Mutating a minibinder against the endoribonuclease YbeY

The target, YbeY from Aphanocapsa feldmannii: MELAFCLQVAPTAPLSLPWSEAQLQKLLQLWLRSLQQHLPDARRRRNYAVSLRVVGDADIAALNREWRQRSGATDVLAFAALDDPMPWPAELAREPLDLGDMVISLETAARQARQQGWGLDQEFAWLLAHGLLHLLGWDHPDEEALGEMLSHQQGLLEMAGVVHRDEPGKVWAPEQLPLEQSCPDGHGAS

The starting binder, a three-helix protein of 65 residues: PSEKVELVEFLLEKFEEYVPNPELRAELRRKFQIVINKAEEYSEEDIILIAKRIWRLIWRKVLKQ

Backbone model:
């Protein structure tokens, strides 16, 4: 599987990403390979394209207000490009399937990492996995859908080796998420 | 030229303004020519979706430069 990954870090974002671009590329490829078997046949491809923008709270709050009618910062936005149906000329069949854009606020991620009691690298991976699942068509309109999505998300984090730092052998599990924070827009308030 | 072909040509003209690299502009034009050649096979709504997908693929390449 190939991934055309575009990373942009806004000047207003913190300077230190917890993962390199190469690590993010590899992680997203690994995740897509795993999730592919759960996708409709029309969305199972050899090549994907995705973009990630890393911004600060002000930038993501402006985007969230414009598109979601919400105030304040949020942790991740996903702008899915997948349609149903997906019109595409056969002559372009070898081009990557464009999944869309993810936007992560590094400031919000840092605050949430502190609240969760784990590293910024672990929180960033959580947000990235969550955004990717949204781009692929997962959503959480009710508790059953949320539970299914979080189960997939837990599997992605396990593949990334995202475990609690004080318990390296313990796999991060959904019941260890603050379940009171199952609201999609905040990861929860903690 | 049909209204659908004119739509594709208009979108191409607008997108080309943002592509300084001549090789990427040529790629954009080539892919849009595929859409022009098949324009009557699609609705206007589908043409816009296809054009946006082509644009996003090119724009990623612009950003990587």
């Amino acid at each position: 599987m190939e991934l055309a990954f575009c990373l942009q870090v806004a000047p207003t974002a913190p300077l230190s990403l917890p993962w390199s671009e190469a690590q993010l590329q590899k992680l997203l490829q690994l995740w897509l390979r795993s999730l592919q078997q759960h996708l409709p046949d029309a969305r199972r491809r050899r090549n994907y394209a995705v973009s990630l923008r890393v911004v600060g709270d002000a930038d993501i709050a402006a985007l969230n207000r414009e598109w979601r009618q919400r105030s304040g910062a949020t942790d991740v936005l996903a702008f899915a490009a997948l349609d149903d149906p997906m019109p595409w000329p056969a002559e372009l069949a070898r081009e990557p399937l464009d999944l869309g854009d993810m936007v992560i606020s590094l400031e919000t991620a840092a605050r949430q990492a502190r609240q969760q009691g784990w590293g910024l690298d672990q929180e960033f991976a959580w947000l990235l996995a969550h955004g990717l699942l949204h781009l692929l068509g997962w959503d959480h309109p009710d508790e059953e859908a949320l539970g299914e999505m979080l189960s997939h998300q837990q599997g992605l984090l396990e593949m990334a080796g995202v475990v609690h730092r004080d318990e390296p052998g313990k796999v991060w599990a959904p019941e260890q998420l603050p379940l009171e924070q199952s609201c999609p827009d905040g990861h929860g308030a903690s | 030229p049909s209204e659908k072909v004119e739509l594709v040509e208009f979108l191409l003209e607008k997108f080309e303004e943002y592509v300084p690299n001549p090789e990427l502009r040529a790629e954009l034009r080539r892919k849009f020519q595929i859409v022009i050649n098949k324009a009557e096979e699609y609705s206007e709504e589908d043409i816009i979706l296809i054009a946006k997908r082509i644009w996003r693929l090119i724009w990623r390449k612009v950003l990587k430069q």

The site combines target strands carrying Cys6, Ser51 and Asp101 with a loop that mixes hydrophobic residues (Pro87, Trp88, Pro89, Leu92) and acidic ones (Glu91, Glu95, Asp98). The binder's second helix meets the loop, while its third spans both loop and strands. All structures and outcomes here are computer predictions, with nothing measured in an assay. Each mutant is built from, and compared with, the best design so far.

Does the K31M/K52Y mutant hold the target more tightly? Yes, by the prediction, and both mutations are carried forward. Binder Lys31 lies against target Leu92 and forms a salt bridge with Glu95. Met31 touches both without the charge, and binder Arg30 takes over the bridge, although the third helix loses contacts with target Gln8, Asp83 and Glu95. Methionine may be a better neighbor for leucine, but it cannot take sole credit, since position 52, away from the interface, changes too.

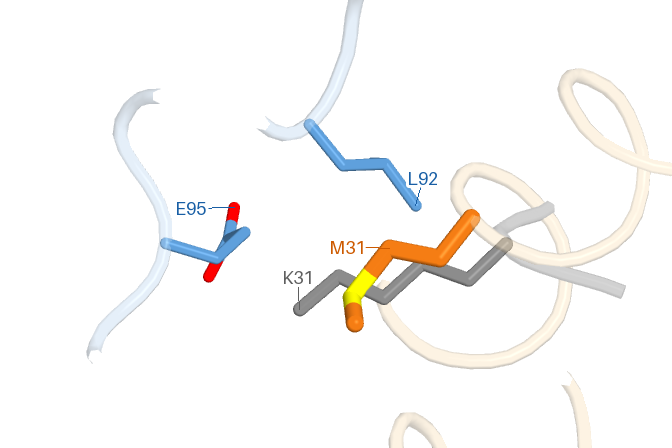
K31M near target Leu92 and Glu95, with the old side chain gray, the new one orange and target residues blue. Each close-up shows one of several predicted models, with close polar atoms joined by dashes; some don't hold up in repeat predictions, and the text doesn't count them.

Is I34V/V62I likely to hurt the interaction? No, predicted binding stays about the same, and neither mutation is kept. Valine is a carbon shorter than binder Ile34, yet still reaches target Pro89, Glu91 and Leu92, which suggests that either branched side chain fills this spot. Binder position 62 makes no lasting contact in either form.

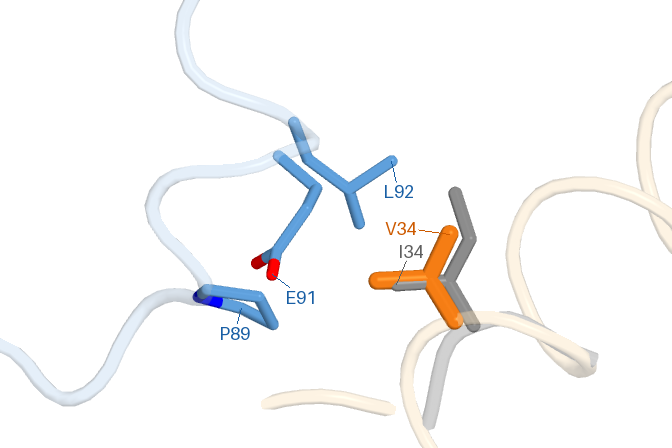
I34V beside target Pro89, Glu91 and Leu92.

Would switching to K38R/Y42S/I54L improve the binder? No, it is a large predicted setback. In the best design so far, binder Lys38 pairs with target Glu91, Tyr42 rests on Pro89, and Ile54 fits against Trp88 and Leu92. The mutant sits differently, with none of these positions steadily engaged. Losing a ring and reshaping a hydrophobic side chain may undo the fit to the loop.

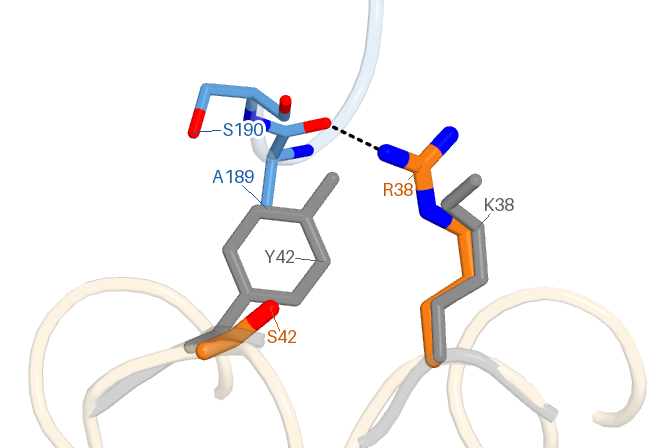
K38R and Y42S near target Ala189 and Ser190, with the old binder laid onto the new pose.

Is Y42F/L49M/R56F tolerated without loss of affinity? No, predicted affinity falls sharply, and the binder cannot be placed reliably. The changes to binder Tyr42 and Leu49, which touch target Pro89 and Pro87, are chemically mild. Binder Arg56, however, forms salt bridges with target Asp98 and Asp101. Phenylalanine cannot, making it the likeliest cause.

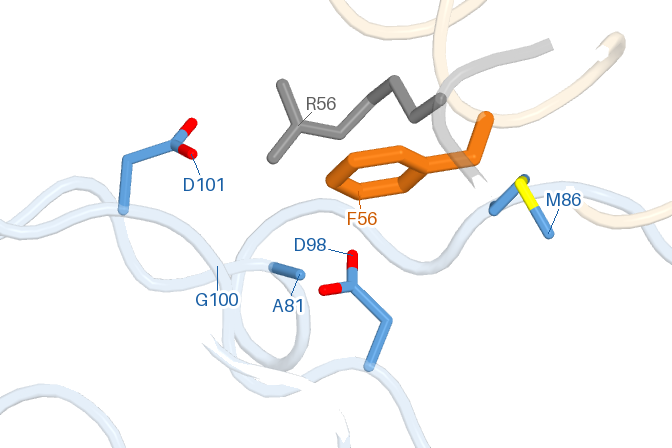
R56F with target Ala81, Met86, Asp98, Gly100 and Asp101.

Does Y42L/R60V grip the target more firmly? Seemingly not; its predicted grip is far looser, and its position is uncertain. Binder Arg60 lies along target Cys6, Ala49 and Val50, hydrogen-bonds to Ser51 and the Gly100 backbone, and pairs with Asp98. Valine has neither the reach nor the polar tip for this. Leu42 also removes the ring that meets target Pro89.

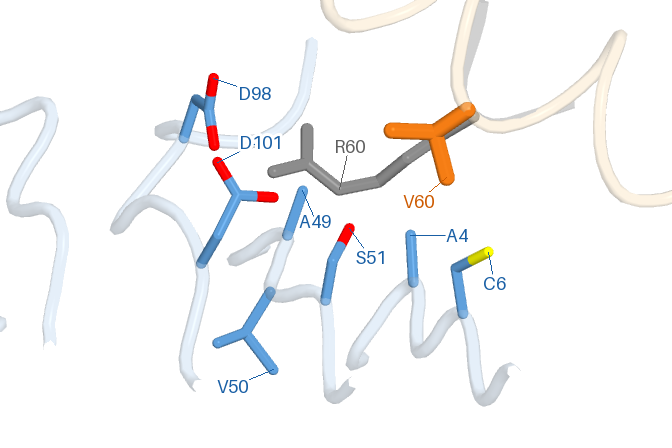
R60V laid onto the earlier design's pose, near target Cys6, Ser51 and Asp98.

Should we expect R30N/L49Y/I50K to harm binding? Yes, badly, according to the model. Binder Arg30's bridge to target Glu95 disappears, as does Ile50's contact with Pro87, Trp88 and Pro89. The binder shifts, and its position 49 leaves target Pro87 for Ala49 and Pro96. A charged lysine probably suits the rings around binder position 50 poorly.

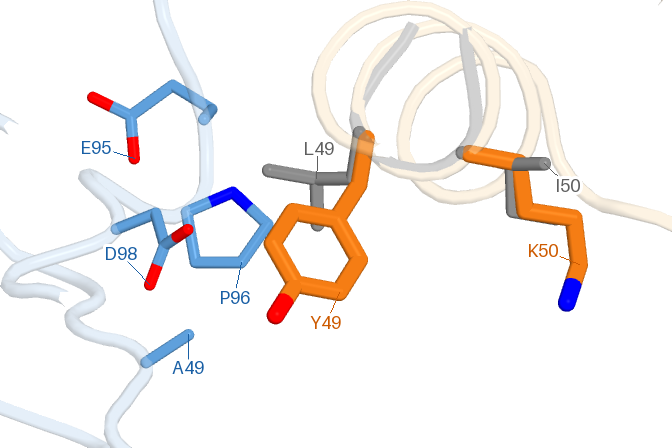
L49Y and I50K near target Ala49, Glu95, Pro96 and Asp98, with the old binder laid onto the new pose.

Would R53I/K64R be a step up? No, it is computed to be a long step down, with no dependable binding arrangement. Binder Arg53 lies against target Met86 and Trp88, pairs with Asp83 and hydrogen-bonds to the Pro87 backbone. Isoleucine offers only hydrophobic contact. Binder Lys64 bonds to the backbone of target Phe5 and touches Cys6. Arginine could plausibly do likewise, so suspicion falls more on position 53.

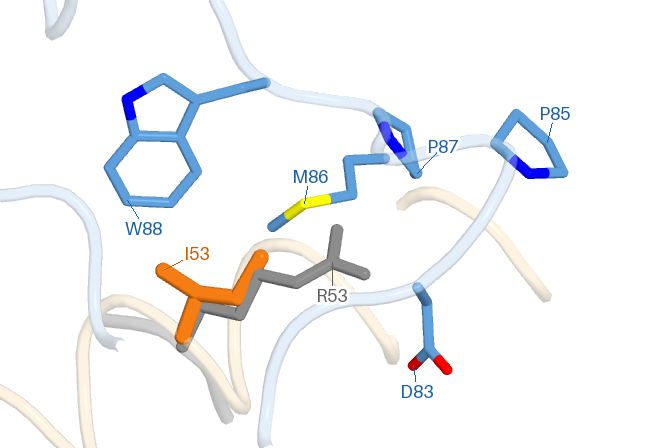
R53I laid onto the earlier design's pose, beside target Asp83, Met86, Pro87 and Trp88.

Can the binder take M31F/K38R/R60Y and keep its affinity? No, the predicted loss is large, and the model cannot settle on a complex. Tyrosine is long, but lacks the charge with which binder Arg60 meets target Asp98. The bulkier Phe31 and Arg38 may also fit less well at target Leu92 and Glu91.

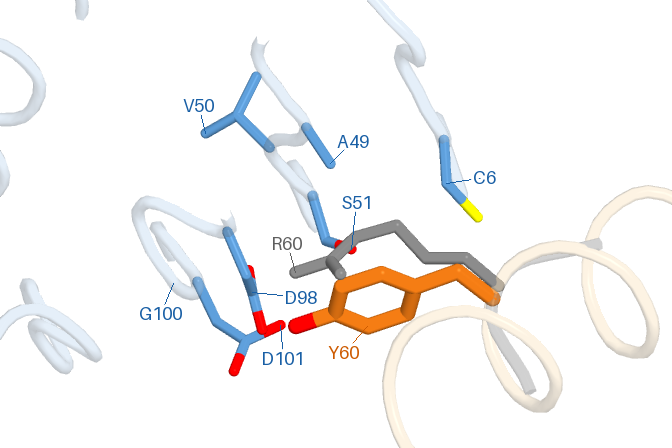
R60Y laid onto the earlier design's pose, near target Cys6, Ser51, Asp98 and Gly100.

Does K38N/R56N/K64L hold on more tightly? Apparently not; predicted binding is much weaker, and the placement is doubtful. Each mutation removes a positive charge from the binder. Asparagines cannot replace the salt bridges to target Glu91, Asp98 and Asp101, and leucine's side chain cannot hydrogen-bond to the Phe5 backbone. Polarity alone may be too little for such acidic partners.

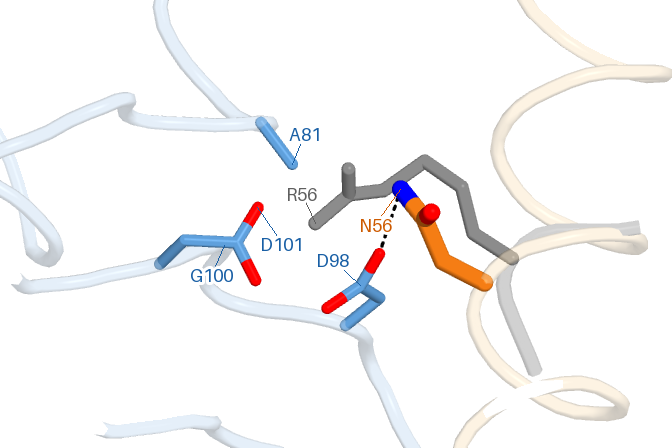
R56N with target Ala81, Asp98, Gly100 and Asp101.

Is I34T/R56I likely to damage the interaction? Yes, the predicted damage is severe, and no convincing complex emerges. Threonine resembles the tolerated Val34 in shape, but brings a hydroxyl toward target Pro89 and Leu92. Binder Ile56 offers nothing to the charges of target Asp98 and Asp101. Either mismatch could contribute.

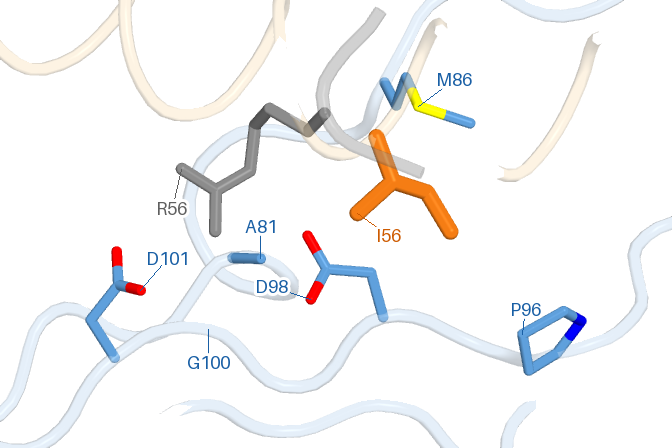
R56I with target Met86, Pro96, Asp98 and Asp101.

Would trading the best design so far for I50F/R53L/R56Y pay off? No, it is a major computed setback, with the binder's location unresolved. Leu53 and Tyr56 give up the binder's salt bridges to target Asp83, Asp98 and Asp101, while Phe50 may crowd Trp88 and its flanking prolines. Extra hydrophobic surface seems a poor exchange for those charges.

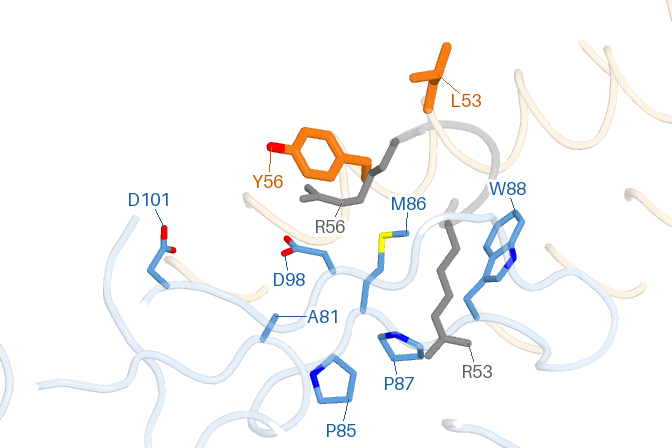
R56Y and R53L with target Met86, Trp88, Asp98 and Asp101.

Is I50L/W55F tolerated? No, predicted affinity drops a long way. Binder Leu50 still touches target Trp88 and Pro89, but exchanges Pro87 for Met86. Binder Asp46 and Leu49 lose target Pro87 too, and Tyr42 loses Pro89, while Tyr42 and Arg53 gain hydrogen bonds to the target backbone. Binder position 55 stays out of contact. Isoleucine's shape may matter, or Trp55 may support the binder's fold; the contacts do not explain so large a drop.

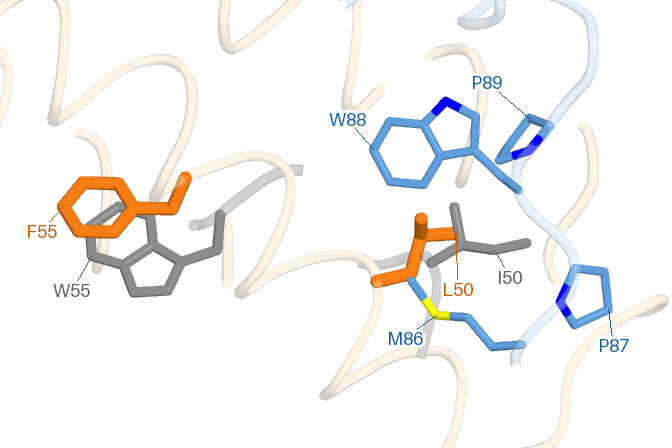
I50L and W55F, with target Met86, Pro87, Trp88 and Pro89.

Does R53G/L57M/K64I tighten the hold? Seemingly not; the modelled hold is far weaker, with no trustworthy placement. Glycine removes binder Arg53's whole side chain and can destabilize a helix. Met57 alters a residue nestled against target Trp88 and Pro96, and Ile64 cannot make the lysine's bond to target Phe5. Their separate effects are unknown.

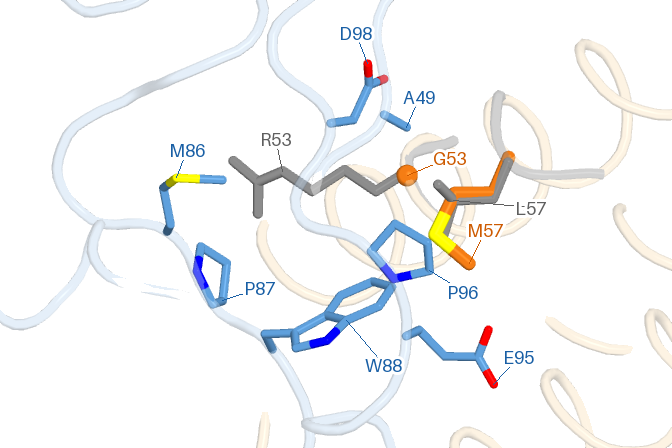
R53G and L57M laid onto the earlier design's pose, near target Met86, Trp88 and Pro96.

Is I50F/R60D likely to weaken binding? Yes, greatly, in a prediction that leaves the binder's position in doubt. Binder Asp60 would put a short, negative side chain near target Asp98, where arginine supplies the opposite charge. Together with Val60 and Tyr60, this suggests a need for a long, positive side chain, though Phe50's bulk near target Trp88 may share the blame.

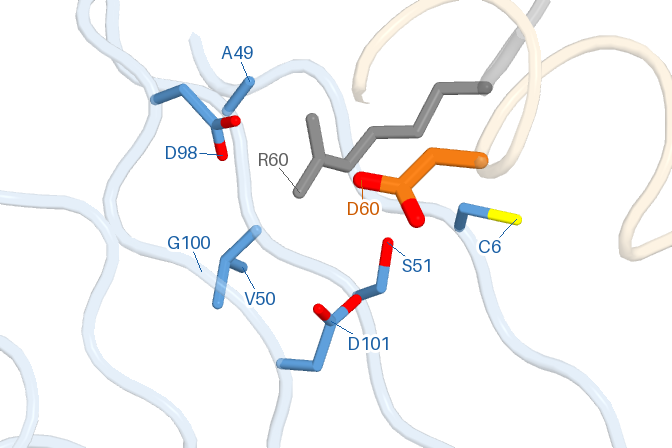
R60D laid onto the earlier design's pose, near target Ser51, Asp98 and Asp101.

Would R30K/R53M/R56E make a better binder? No, it is predicted to be far worse and cannot be docked with confidence. Binder Lys30 keeps a charge suited to target Glu95. Met53, however, cannot pair with target Asp83, and Glu56 would face Asp98 and Asp101 with a like charge, probably turning attraction into repulsion.

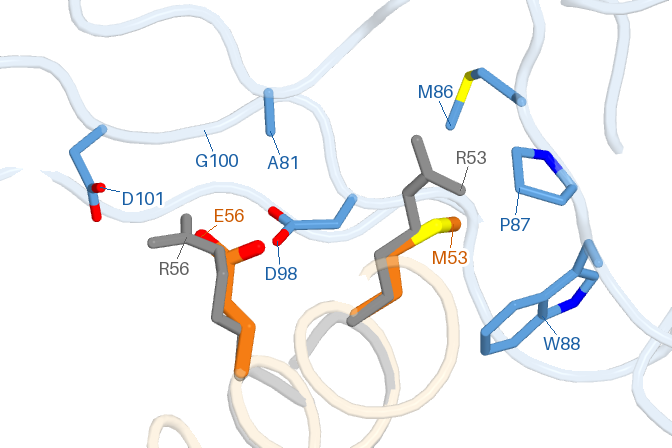
R53M and R56E laid onto the earlier design's pose, near target Trp88, Asp98 and Asp101.

Is E6K/P20K/W59E tolerated without loss of affinity? Yes, predicted affinity even improves, and these mutations are kept. None of these binder positions holds a contact with the target, before or after. Elsewhere, binder Arg53 gains target Ala81 and Asp98, Leu49 moves from Pro87 to Met86, and Ile34 and Tyr42 lose Pro89. The binder's more positive net charge may suit this acidic site, but the contacts give no clear explanation.

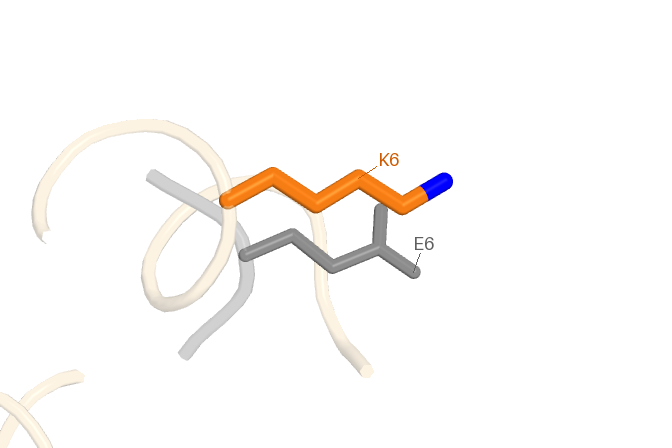
E6K, with no target residue close enough to be drawn.

Which design is best overall? The one carrying E6K/P20K/K31M/K52Y/W59E, which has a confidently modelled interface and is predicted to bind far better than the starting design.

Its sequence: PSEKVKLVEFLLEKFEEYVKNPELRAELRRMFQIVINKAEEYSEEDIILIAYRIWRLIERKVLKQ

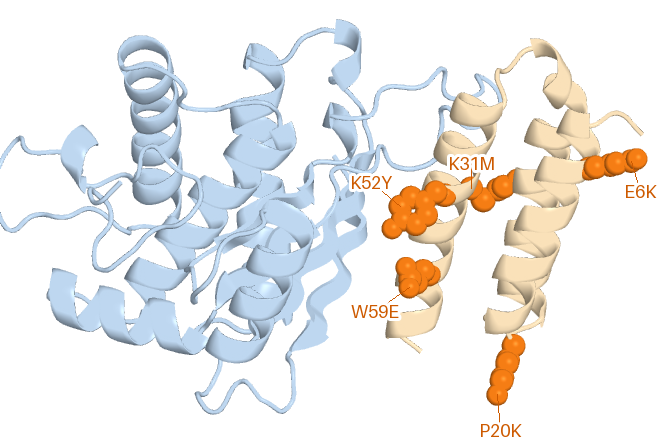
The final complex, with the target pale blue, the binder pale orange and side chains that differ from the start as orange spheres.

What does this target want from a binder? The predictions favor long, positive side chains along the third helix. In the final design, binder Arg53 and Arg60 pair with target Asp98, Arg56 pairs with Asp101, and Arg56 and Arg60 hydrogen-bond to Ser51. Every mutant replacing one of these arginines fares far worse, though always alongside other mutations. Binder Arg30, Lys38 and Lys64 add salt bridges to target Glu95, Glu91 and Glu21.

The predictions also favor a close hydrophobic fit to the loop: binder Ile50, Ile54 and Leu57 around target Trp88, Tyr42 at Pro87, and Met31 with isoleucine or valine at position 34 beside Leu92. They argue against neutral or acidic replacements for the third-helix arginines, against charge or bulk at binder position 50, and against assuming that leucine can stand in for isoleucine. Positions outside the interface are worth exploring while these contacts are preserved.